# A nanobody against a bacterial cupin domain

One arginine on the target, a bacterial cupin type-2 domain-containing protein, sits among the acidic side chains of the starting nanobody's CDR3 loop and forms salt bridges with them. Elsewhere, CDR2 gathers around a target aspartate, and framework residues extend the interface. All structures and binding effects described here are predicted by computation, not measured.

Target sequence: MIKHLGELRKDTIFGFRGGKGEMQMTHFLEVEKDEFNGKGRLFAKNVLKPGTSIGLHEHVGDSETYVILSGEGLVNDNGNQKLVKPGDVIITRNGEKHSIENTGTFDLEILALILFD

Starting binder sequence: EVQLLESGGGEVQPGGSLRLSCAASGFTVGSVLTSWYRQAPGKQREWVSTITKLGKIYYAESVKGRFTISRDNAKNTLYLQMSSLRAEDTAVYYCAALLYPIYGGTPSPGDFELYWGQGTLVTVKP

Predicted complex (target, then binder):
């Protein structure tokens, strides 16, 4: 199966996980279509404008991986504040918390994958 | 308002059976992905079984052939039939539903979030 770019589900989300601003989410796989075979719930590209954030939240029963595609951000990685740049990979496991904020002047683009444990 | 209420936990001998129920309100059980998880004392919460919106069913390897997930949309209830119970099955069992997050009483589009019940304790005697 091939999905063309114009067919992908896109959402505009305000205040994601209690964060600031608006975020664009483009879904590569859709859980409602059973495209994860029961193993996950998110595979998407997130675009955060400067000053936008995904709020601090905990993963219970799943894990999340961010891959930074472009831009710069500040991650709270389970209590550790770290600057991240393109190519960096952030892994949040079951029982851990994370947030990310675009602290730069360009769009922050993140690939996000959530798998069930 | 979303609620998930587990029941049916209790004490059982090895090799015994129990049926857990999860009564849902604020959403329709058959319209979303629903799961059972469990948490043994001192351990992380672990996945047990899932039934998807489209009715596909998945089990953790440790429970295959012993546990059966099902749902009854008329009663808005998720079930876990457990058989051939072992001491290692002792845990608090949680049902979960994958729902859109709600901010200020309004469903928000975007990523789904797992909503949890309070759990029901299953104890398998040594």
């Amino acid at each position: 199966m091939i999905k063309h770019l114009g067919e992908l589900r896109k959402d505009t989300i305000f205040g994601f996980r209690g964060g600031k601003g608006e975020m664009q989410m483009t879904h590569f796989l859709e859980v409602e279509k059973d495209e994860f075979n029961g193993k996950g719930r998110l595979f998407a590209k997130n675009v955060l404008k400067p000053g936008t954030s995904i709020g601090l939240h905990e993963h219970v029963g799943d894990s999340e991986t961010y891959v930074i595609l472009s831009g710069e951000g500040l991650v709270n990685d389970n209590g550790n504040q770290k600057l991240v740049k393109p190519g960096d990979v952030i892994i949040t496991r079951n029982g851990e918390k994370h947030s990310i904020e675009n602290t730069g002047t360009f769009d922050l683009e993140i690939l996000a994958l959530i798998l069930f444990d | 308002e979303v609620q998930l209420l587990e029941s049916g936990g209790g004490e059982v001998q090895p090799g015994g059976s129990l049926r857990l129920s999860c009564a849902a309100s604020g959403f329709t059980v058959g319209s979303v992905l629903t799961s059972w998880y469990r948490q043994a004392p001192g351990k992380q919460r672990e996945w047990v079984s899932t039934i998807t919106k489209l009715g596909k069913i998945y089990y953790a390897e440790s429970v295959k052939g012993r546990f059966t997930i099902s749902r009854d949309n008329a009663k808005n209830t998720l079930y876990l039939q457990m058989s051939s119970l072992r001491a290692e099955d002792t845990a608090v069992y949680y049902c979960a539903a994958l729902l859109y997050p709600i901010y200020g009483g309004t469903p928000s589009p975007g990523d789904f979030e797992l909503y949890w019940g309070q759990g029901t304790l299953v104890t398998v005697k040594p």

Numbering runs sequentially along each chain, not by an antibody scheme. Each trial edits the incumbent, the best binder so far, and is judged against it.

## CDR3 and the strand around target Asp11

Trial 1. Would p.Pro109Ser hurt the binder's predicted grip on the target?

Prediction: Yes, it would weaken binding, so the starting design stays. In CDR3, Pro109 only grazes target Asp11 and Ile13, whereas serine hydrogen-bonds to Asp11. The new bond is not enough, and the contacts do not explain the loss.

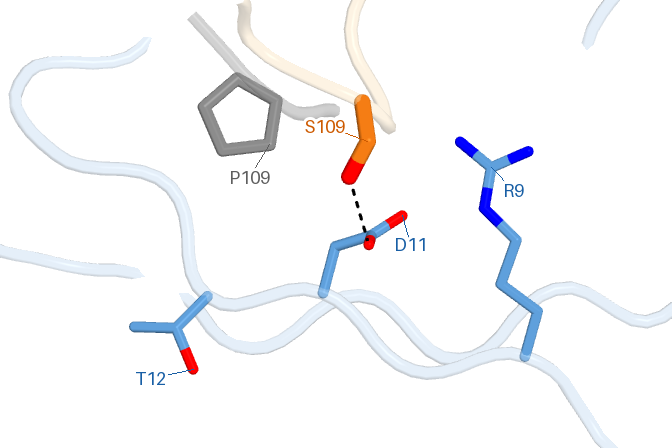
The p.Pro109Ser edit, with the old side chain in gray, the new one in orange, and target Arg9, Asp11 and Thr12 in blue. Dashes in these pictures mark polar contacts in a single prediction; some don't hold up in repeat predictions, and the text doesn't count them.

Trial 2. True or false: with p.Gly105Arg, p.Thr106Ser and p.Pro109Ser, modelled binding falls below the incumbent's.

Prediction: True, it binds less well, and the edits are dropped. CDR3 positions 105 and 106 have no lasting target contact before or after. Ser109 merely brushes target Thr12, so its bond to Asp11 seems to depend on the surrounding loop.

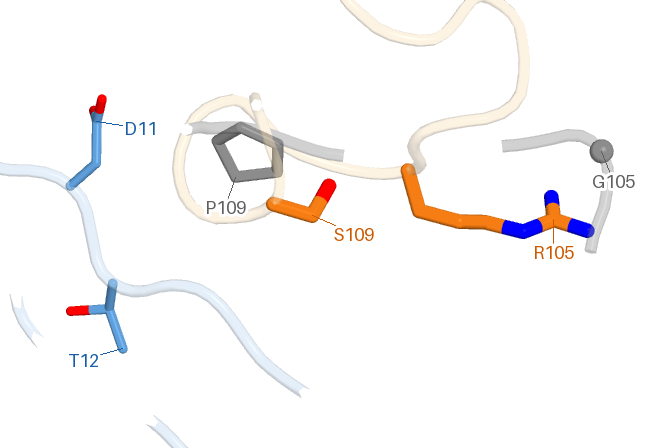
The p.Pro109Ser and p.Gly105Arg edits, with target Asp11 and Thr12.

Trial 3. Do p.Lys56His, p.Tyr103Thr, p.Pro109Asp and p.Leu114His give the target a stronger predicted partner?

Prediction: No, a weaker one, and the incumbent stays. Before the edits, CDR2's Lys56 rests against target Asp34 and CDR3's Leu114 against target Phe116, while Tyr103 and Pro109 make glancing contacts. The variant cannot be placed reliably, so repulsion between its Asp109 and target Asp11 is only a guess.

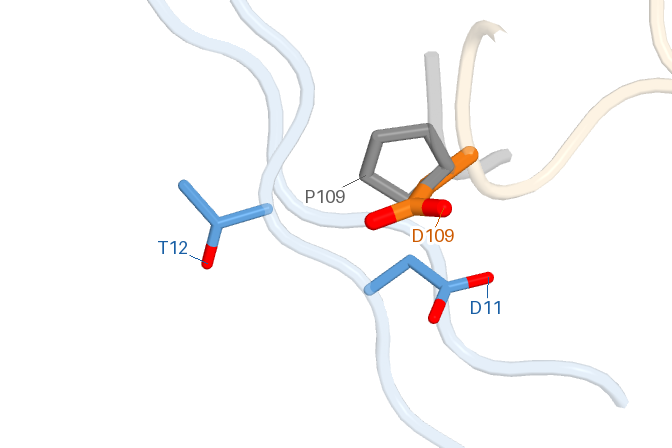
The p.Pro109Asp edit, with target Asp11 and Thr12.

Trial 4. Would p.Thr52Ser, p.Pro101Ile, p.Pro109Ser and p.Phe112His loosen the modelled grip?

Prediction: No, they would improve it, and this variant becomes the incumbent. In CDR2, Ser52 keeps threonine's hydrogen bond to target Asp34. In CDR3, Ile101 reaches target Arg17, where proline has no stable contact, and Ser109 bonds to target Arg9 and Asp11. His112 retains phenylalanine's backbone bonds but trades packing against target Val31 and Glu32 for packing and further hydrogen bonding with Arg41, which a polar ring allows. No single edit can take the credit.

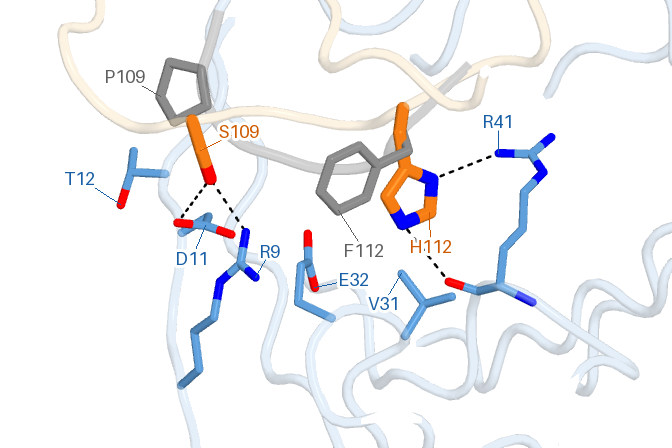
The p.Phe112His and p.Pro109Ser edits, with target Arg9, Asp11, Val31, Glu32 and Arg41.

Trial 5. True or false: with p.Gly105Arg, p.Thr106Ser and p.Ser108Asn, the binder is expected to bind less well than the incumbent.

Prediction: False; it binds better, and the edits carry forward. Where Ser108 skims target Ile13, Asn108 forms a backbone-to-backbone hydrogen bond with target Thr12. Arg105 grazes target Phe14, and position 106 stays free. Framework contacts also rearrange, with Trp47 gaining a backbone bond to target Asp117. Pairing with the target's strand may help, though the edit at 108 is not tested alone.

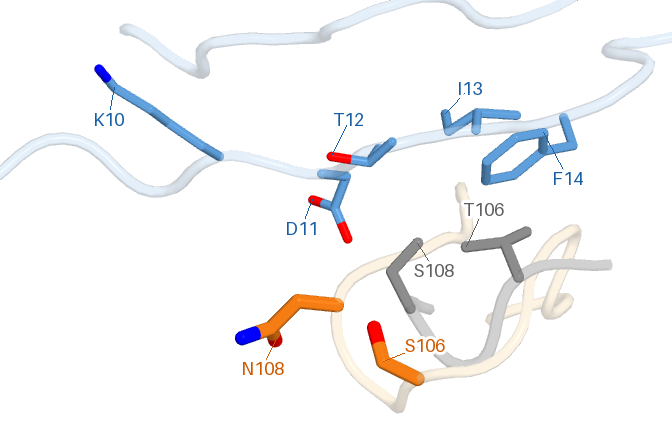
The p.Ser108Asn and p.Thr106Ser edits, with the target strand from Lys10 to Phe14.

## CDR2 and the flanks of CDR3

Trial 6. Do p.Ser52Met, p.Tyr100Arg, p.Ser109Gly and p.Glu113Leu make a stronger predicted partner?

Prediction: No, a far weaker one, which is discarded. Met52 loses serine's hydrogen bond to target Asp34, Gly109 the bond to target Asp11, and Leu113 the salt bridge to target Arg17. Tyr100's bonds to target Arg9 and Asp11 give way to a positive charge beside Arg9. These polar losses probably add up.

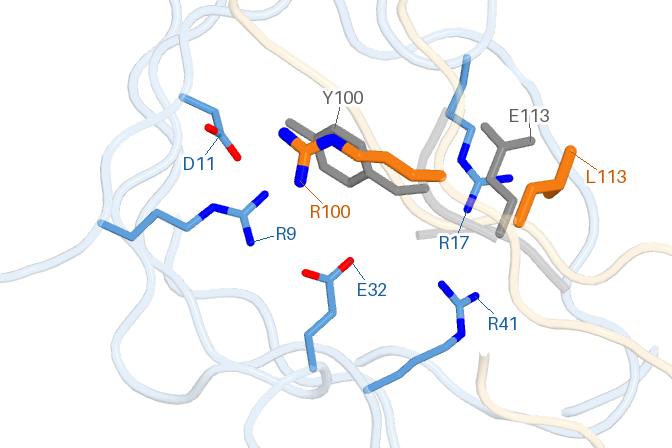
The p.Tyr100Arg and p.Glu113Leu edits, with target Arg9, Asp11 and Arg17.

Trial 7. Would p.Leu54Phe, p.Leu98Lys, p.Asp111Ser and p.Leu114Gln hurt the computed grip?

Prediction: Yes, severely, and the incumbent stands. Its Leu54 lies against target Lys33 and Asp34, Leu98 against Val31 and Arg41, and Asp111 against Phe16 and Met25, while Leu114 makes only light contact. A lysine near target Arg41 might be repelled, but the variant has no trustworthy pose to confirm this.

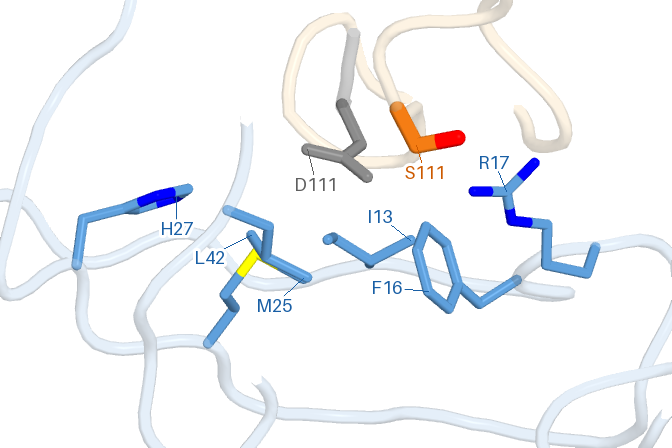
The p.Asp111Ser edit, with target Phe16, Arg17 and Met25.

Trial 8. True or false: p.Ser52Asn, p.Leu98Met, p.Tyr103Ala and p.Leu114Val lower predicted binding.

Prediction: True, by a wide margin, so none is kept. The incumbent's Tyr103 covers target Ile13 and Phe16 and pairs its backbone with Phe14. Alanine has no ring to cover that hydrophobic patch. This is a plausible cost, but the other edits also alter contacting residues, and the variant's placement is uncertain.

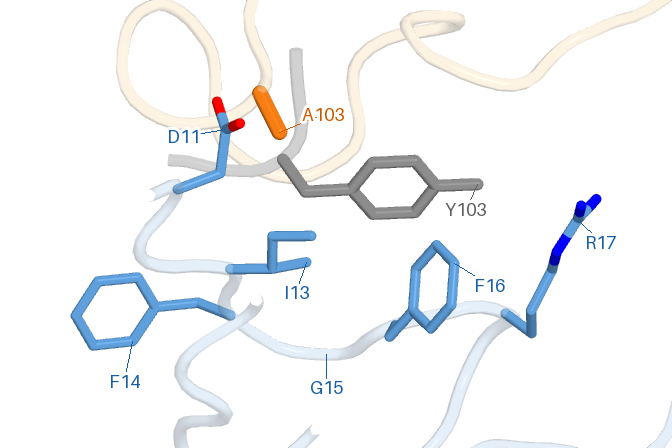
The p.Tyr103Ala edit, with the variant laid onto the earlier design's pose beside target Ile13, Phe14 and Phe16.

Trial 9. Is the target's modelled partner stronger with p.Leu54Ile, p.Pro107Asp, p.Ser109Ile and p.Leu114Glu?

Prediction: No, it is much weaker, and the incumbent remains. Its Pro107 and Ser109 adjoin target Asp11, and its Leu114 brushes target Val60, Asp62 and Phe116. The new carboxylates could therefore face like charges, although no dependable pose emerges to show it.

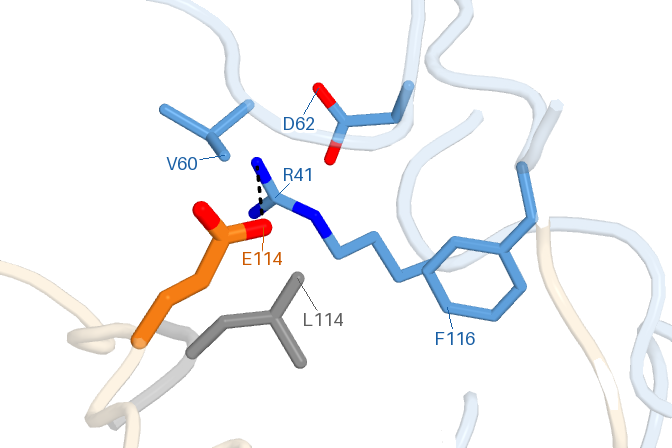
The p.Leu114Glu edit, with target Arg41, Val60, Asp62 and Phe116.

Trial 10. Would p.Leu54Gln, p.Tyr58Phe and p.Gly104Leu weaken the predicted hold?

Prediction: No, binding should hold about steady, and the incumbent keeps its place. Gln54 still meets target Asp34 but leaves Lys33, and the ring at 58 moves from target Asn37 and Gly38 to Lys39. Leu104 settles against target Phe14, which glycine hardly reaches, while binder Ser52 loses its bond to Asp34. Gains and losses may cancel.

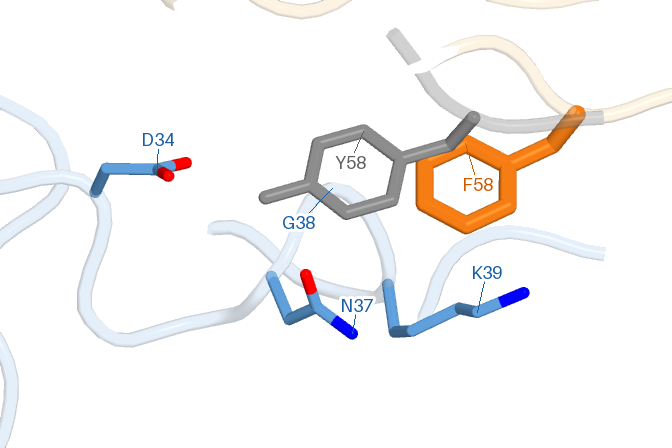
The p.Tyr58Phe edit, with target Asp34, Asn37, Gly38 and Lys39.

Trial 11. True or false: with p.Leu54Asn, p.Tyr100Arg, p.Ser109Pro and p.His112Tyr, computed binding falls short of the incumbent's.

Prediction: True, far short, and the edits are set aside. Asn54 gains a hydrogen bond to target Asp34, and Tyr112 reproduces histidine's contacts. However, Arg100 makes no lasting contact, and Pro109, which lacks a backbone NH, leans on target Arg9 instead of bonding to Asp11. The lost bonds to Arg9 and Asp11 are a likely cost.

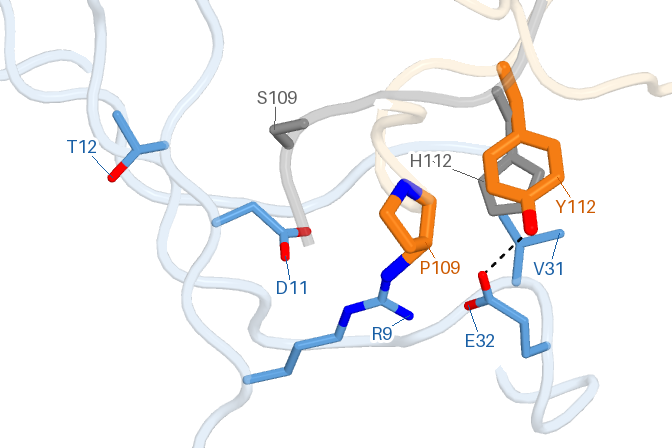
The p.His112Tyr and p.Ser109Pro edits, with target Arg9, Asp11, Val31 and Glu32.

## In and around the target's Arg9 to Arg17 stretch

Trial 12. Does p.Ile102Arg give the target a stronger predicted partner?

Prediction: Yes, a stronger one, and it becomes the incumbent. Neither side chain at this CDR3 position holds a target contact. Nearby, binder Tyr103 swaps its backbone bond with target Phe14 for a bond to the backbone of Arg17, and binder Asn108 gains packing against target Asp11. The benefit may be indirect, through the shape of the loop.

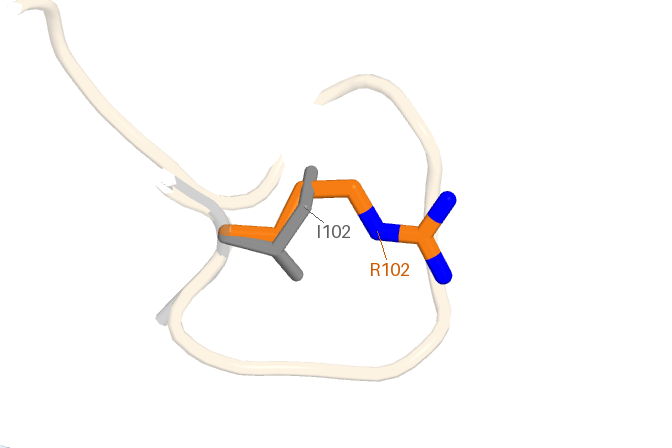
The p.Ile102Arg edit, with no target residue near enough to draw.

Trial 13. Would p.Lys53Arg, p.Tyr103Trp, p.Pro107Tyr and p.Leu114His hurt the modelled grip?

Prediction: Yes, greatly, so the incumbent stays. In CDR2, Lys53's salt bridge with target Glu32 becomes a hydrogen bond to that residue's backbone. Binder positions 107 and 108 both lose their bonds to target Arg9. Trp103 still covers tyrosine's patch and His114 meets target Phe116, but this packing apparently cannot compensate.

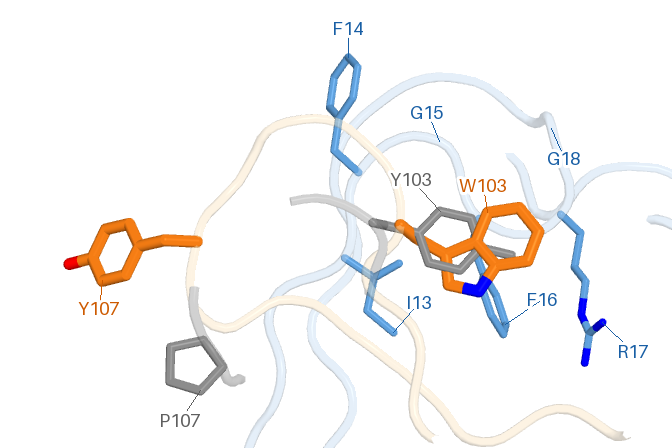
The p.Tyr103Trp and p.Pro107Tyr edits, with target Ile13 through Gly18.

Trial 14. True or false: with p.Glu113Arg, the binder is expected to bind less well.

Prediction: True, it binds less well, and glutamate is retained. Both side chains lie against target Arg17, but the edit replaces a complementary charge with a like one. With nothing else edited, repulsion is the natural inference.

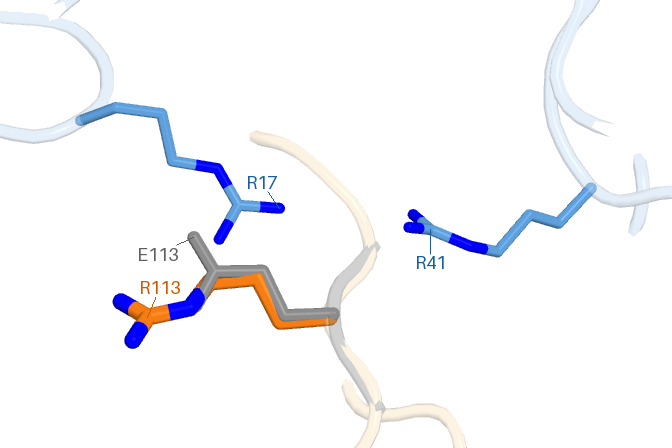
The p.Glu113Arg edit, with target Arg17 and Arg41.

Trial 15. Do p.Leu54Gly, p.Tyr100Arg and p.His112Tyr produce a stronger computed partner?

Prediction: No, a far weaker one, which is not kept. Gly54 exchanges leucine's packing for a backbone bond to target Asp34, and Tyr112 again preserves histidine's contacts. Arg100 finds a salt bridge with target Glu32 but sits near Arg9 and forfeits tyrosine's bonds to Arg9 and Asp11. Every Arg100 variant shares that loss, making it a more consistent explanation than repulsion.

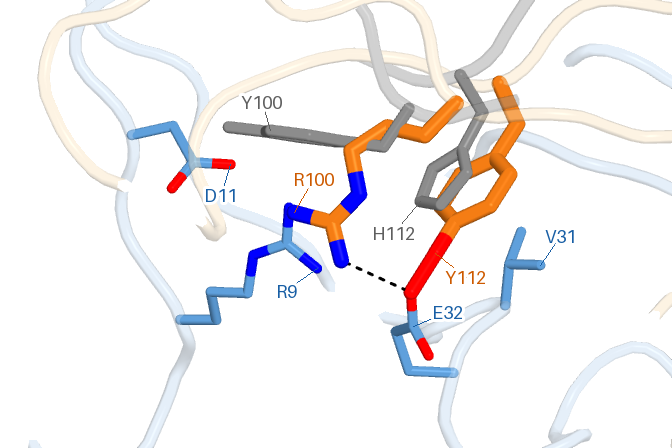
The p.His112Tyr and p.Tyr100Arg edits, with target Arg9, Asp11, Val31 and Glu32.

Trial 16. Would p.Leu54Tyr, p.Asn108Arg and p.Ser109Leu loosen the predicted grip?

Prediction: Yes, sharply, and the incumbent stands. Asn108's bonds to target Arg9 and Thr12 give way to a like charge beside Arg9, and Leu109 loses the bond to target Asp11. Tyr54 keeps contact with target Asp34 but not Lys33. The whole pose shifts, so the damage may extend beyond the edited sites.

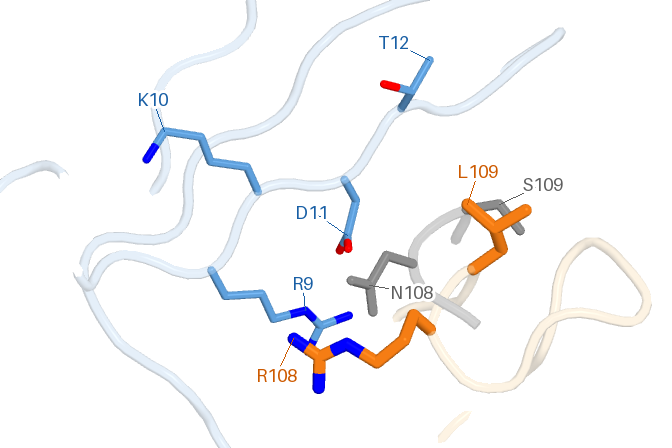
The p.Asn108Arg and p.Ser109Leu edits, with target Arg9 through Thr12.

Trial 17. True or false: p.Leu54Tyr, p.Tyr100Trp, p.Ser109Gln and p.Gly110Tyr leave modelled binding below the incumbent's.

Prediction: True, far below, and the edits are dropped. Trp100 lacks tyrosine's hydroxyl and only skims target Arg9 and Glu32. Gln109 moves to target Ile13 and Phe14, and Tyr110 makes no stable contact, so positions 100, 109 and 110 all release target Asp11. That probably outweighs Tyr54's new bond to the backbone of target Glu32.

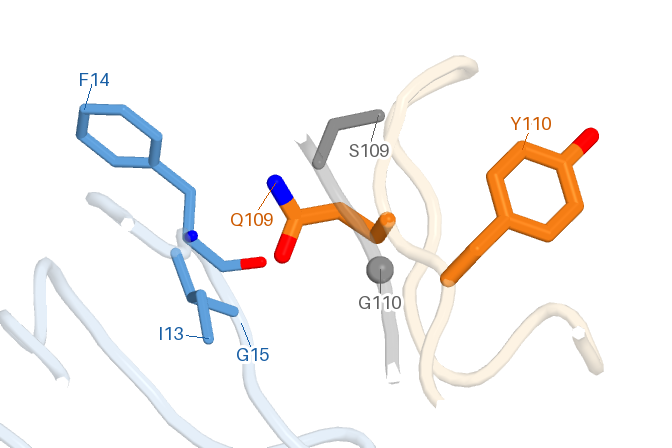
The p.Ser109Gln and p.Gly110Tyr edits, with the old binder laid onto the new pose beside target Ile13, Phe14 and Gly15.

## The whole interface

The best design is that of trial 12, predicted to bind far better than the start. It carries p.Thr52Ser, p.Pro101Ile, p.Ile102Arg, p.Gly105Arg, p.Thr106Ser, p.Ser108Asn, p.Pro109Ser and p.Phe112His, and its interface is modelled with confidence.

Final binder sequence: EVQLLESGGGEVQPGGSLRLSCAASGFTVGSVLTSWYRQAPGKQREWVSTISKLGKIYYAESVKGRFTISRDNAKNTLYLQMSSLRAEDTAVYYCAALLYIRYGRSPNSGDHELYWGQGTLVTVKP

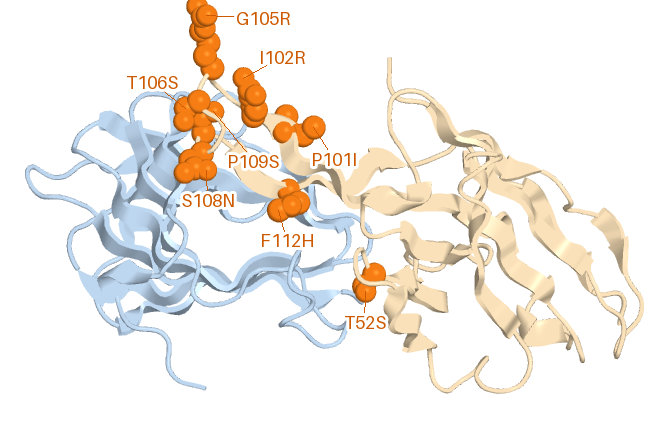
The final complex, with the target in pale blue, the binder in pale orange and side chains that differ from the start as orange spheres.

The predictions favor a CDR3 that hydrogen-bonds along target Arg9, Asp11 and Thr12, using tyrosine at 100, asparagine at 108 and the backbone from 107 to 110, with small residues at 109 and 110. They favor glutamate over arginine at 113, facing target Arg17, and arginine over isoleucine at 102, which makes no steady contact.

The favored design also lays an aromatic Tyr103 over target Ile13 and Phe16, and sets a hydrophobic Leu98 and a polar His112 ring by target Val31 and Arg41. Its CDR2 offers a small hydroxyl at 52 to target Asp34, a lysine at 53 to Glu32, and packing from 54, 56 and 58. Framework residues cover target Val60, Gly61, Asn94 and Asp117. Most of these preferences are inferred from contacts and grouped edits.

The predictions disfavor positive charges placed directly against target Arg9 or Arg17 and, less certainly, acids near target Asp11 or Asp62. They also disfavor substitutions that give up the hydrogen bonds to Arg9 and Asp11, even when new contacts form elsewhere.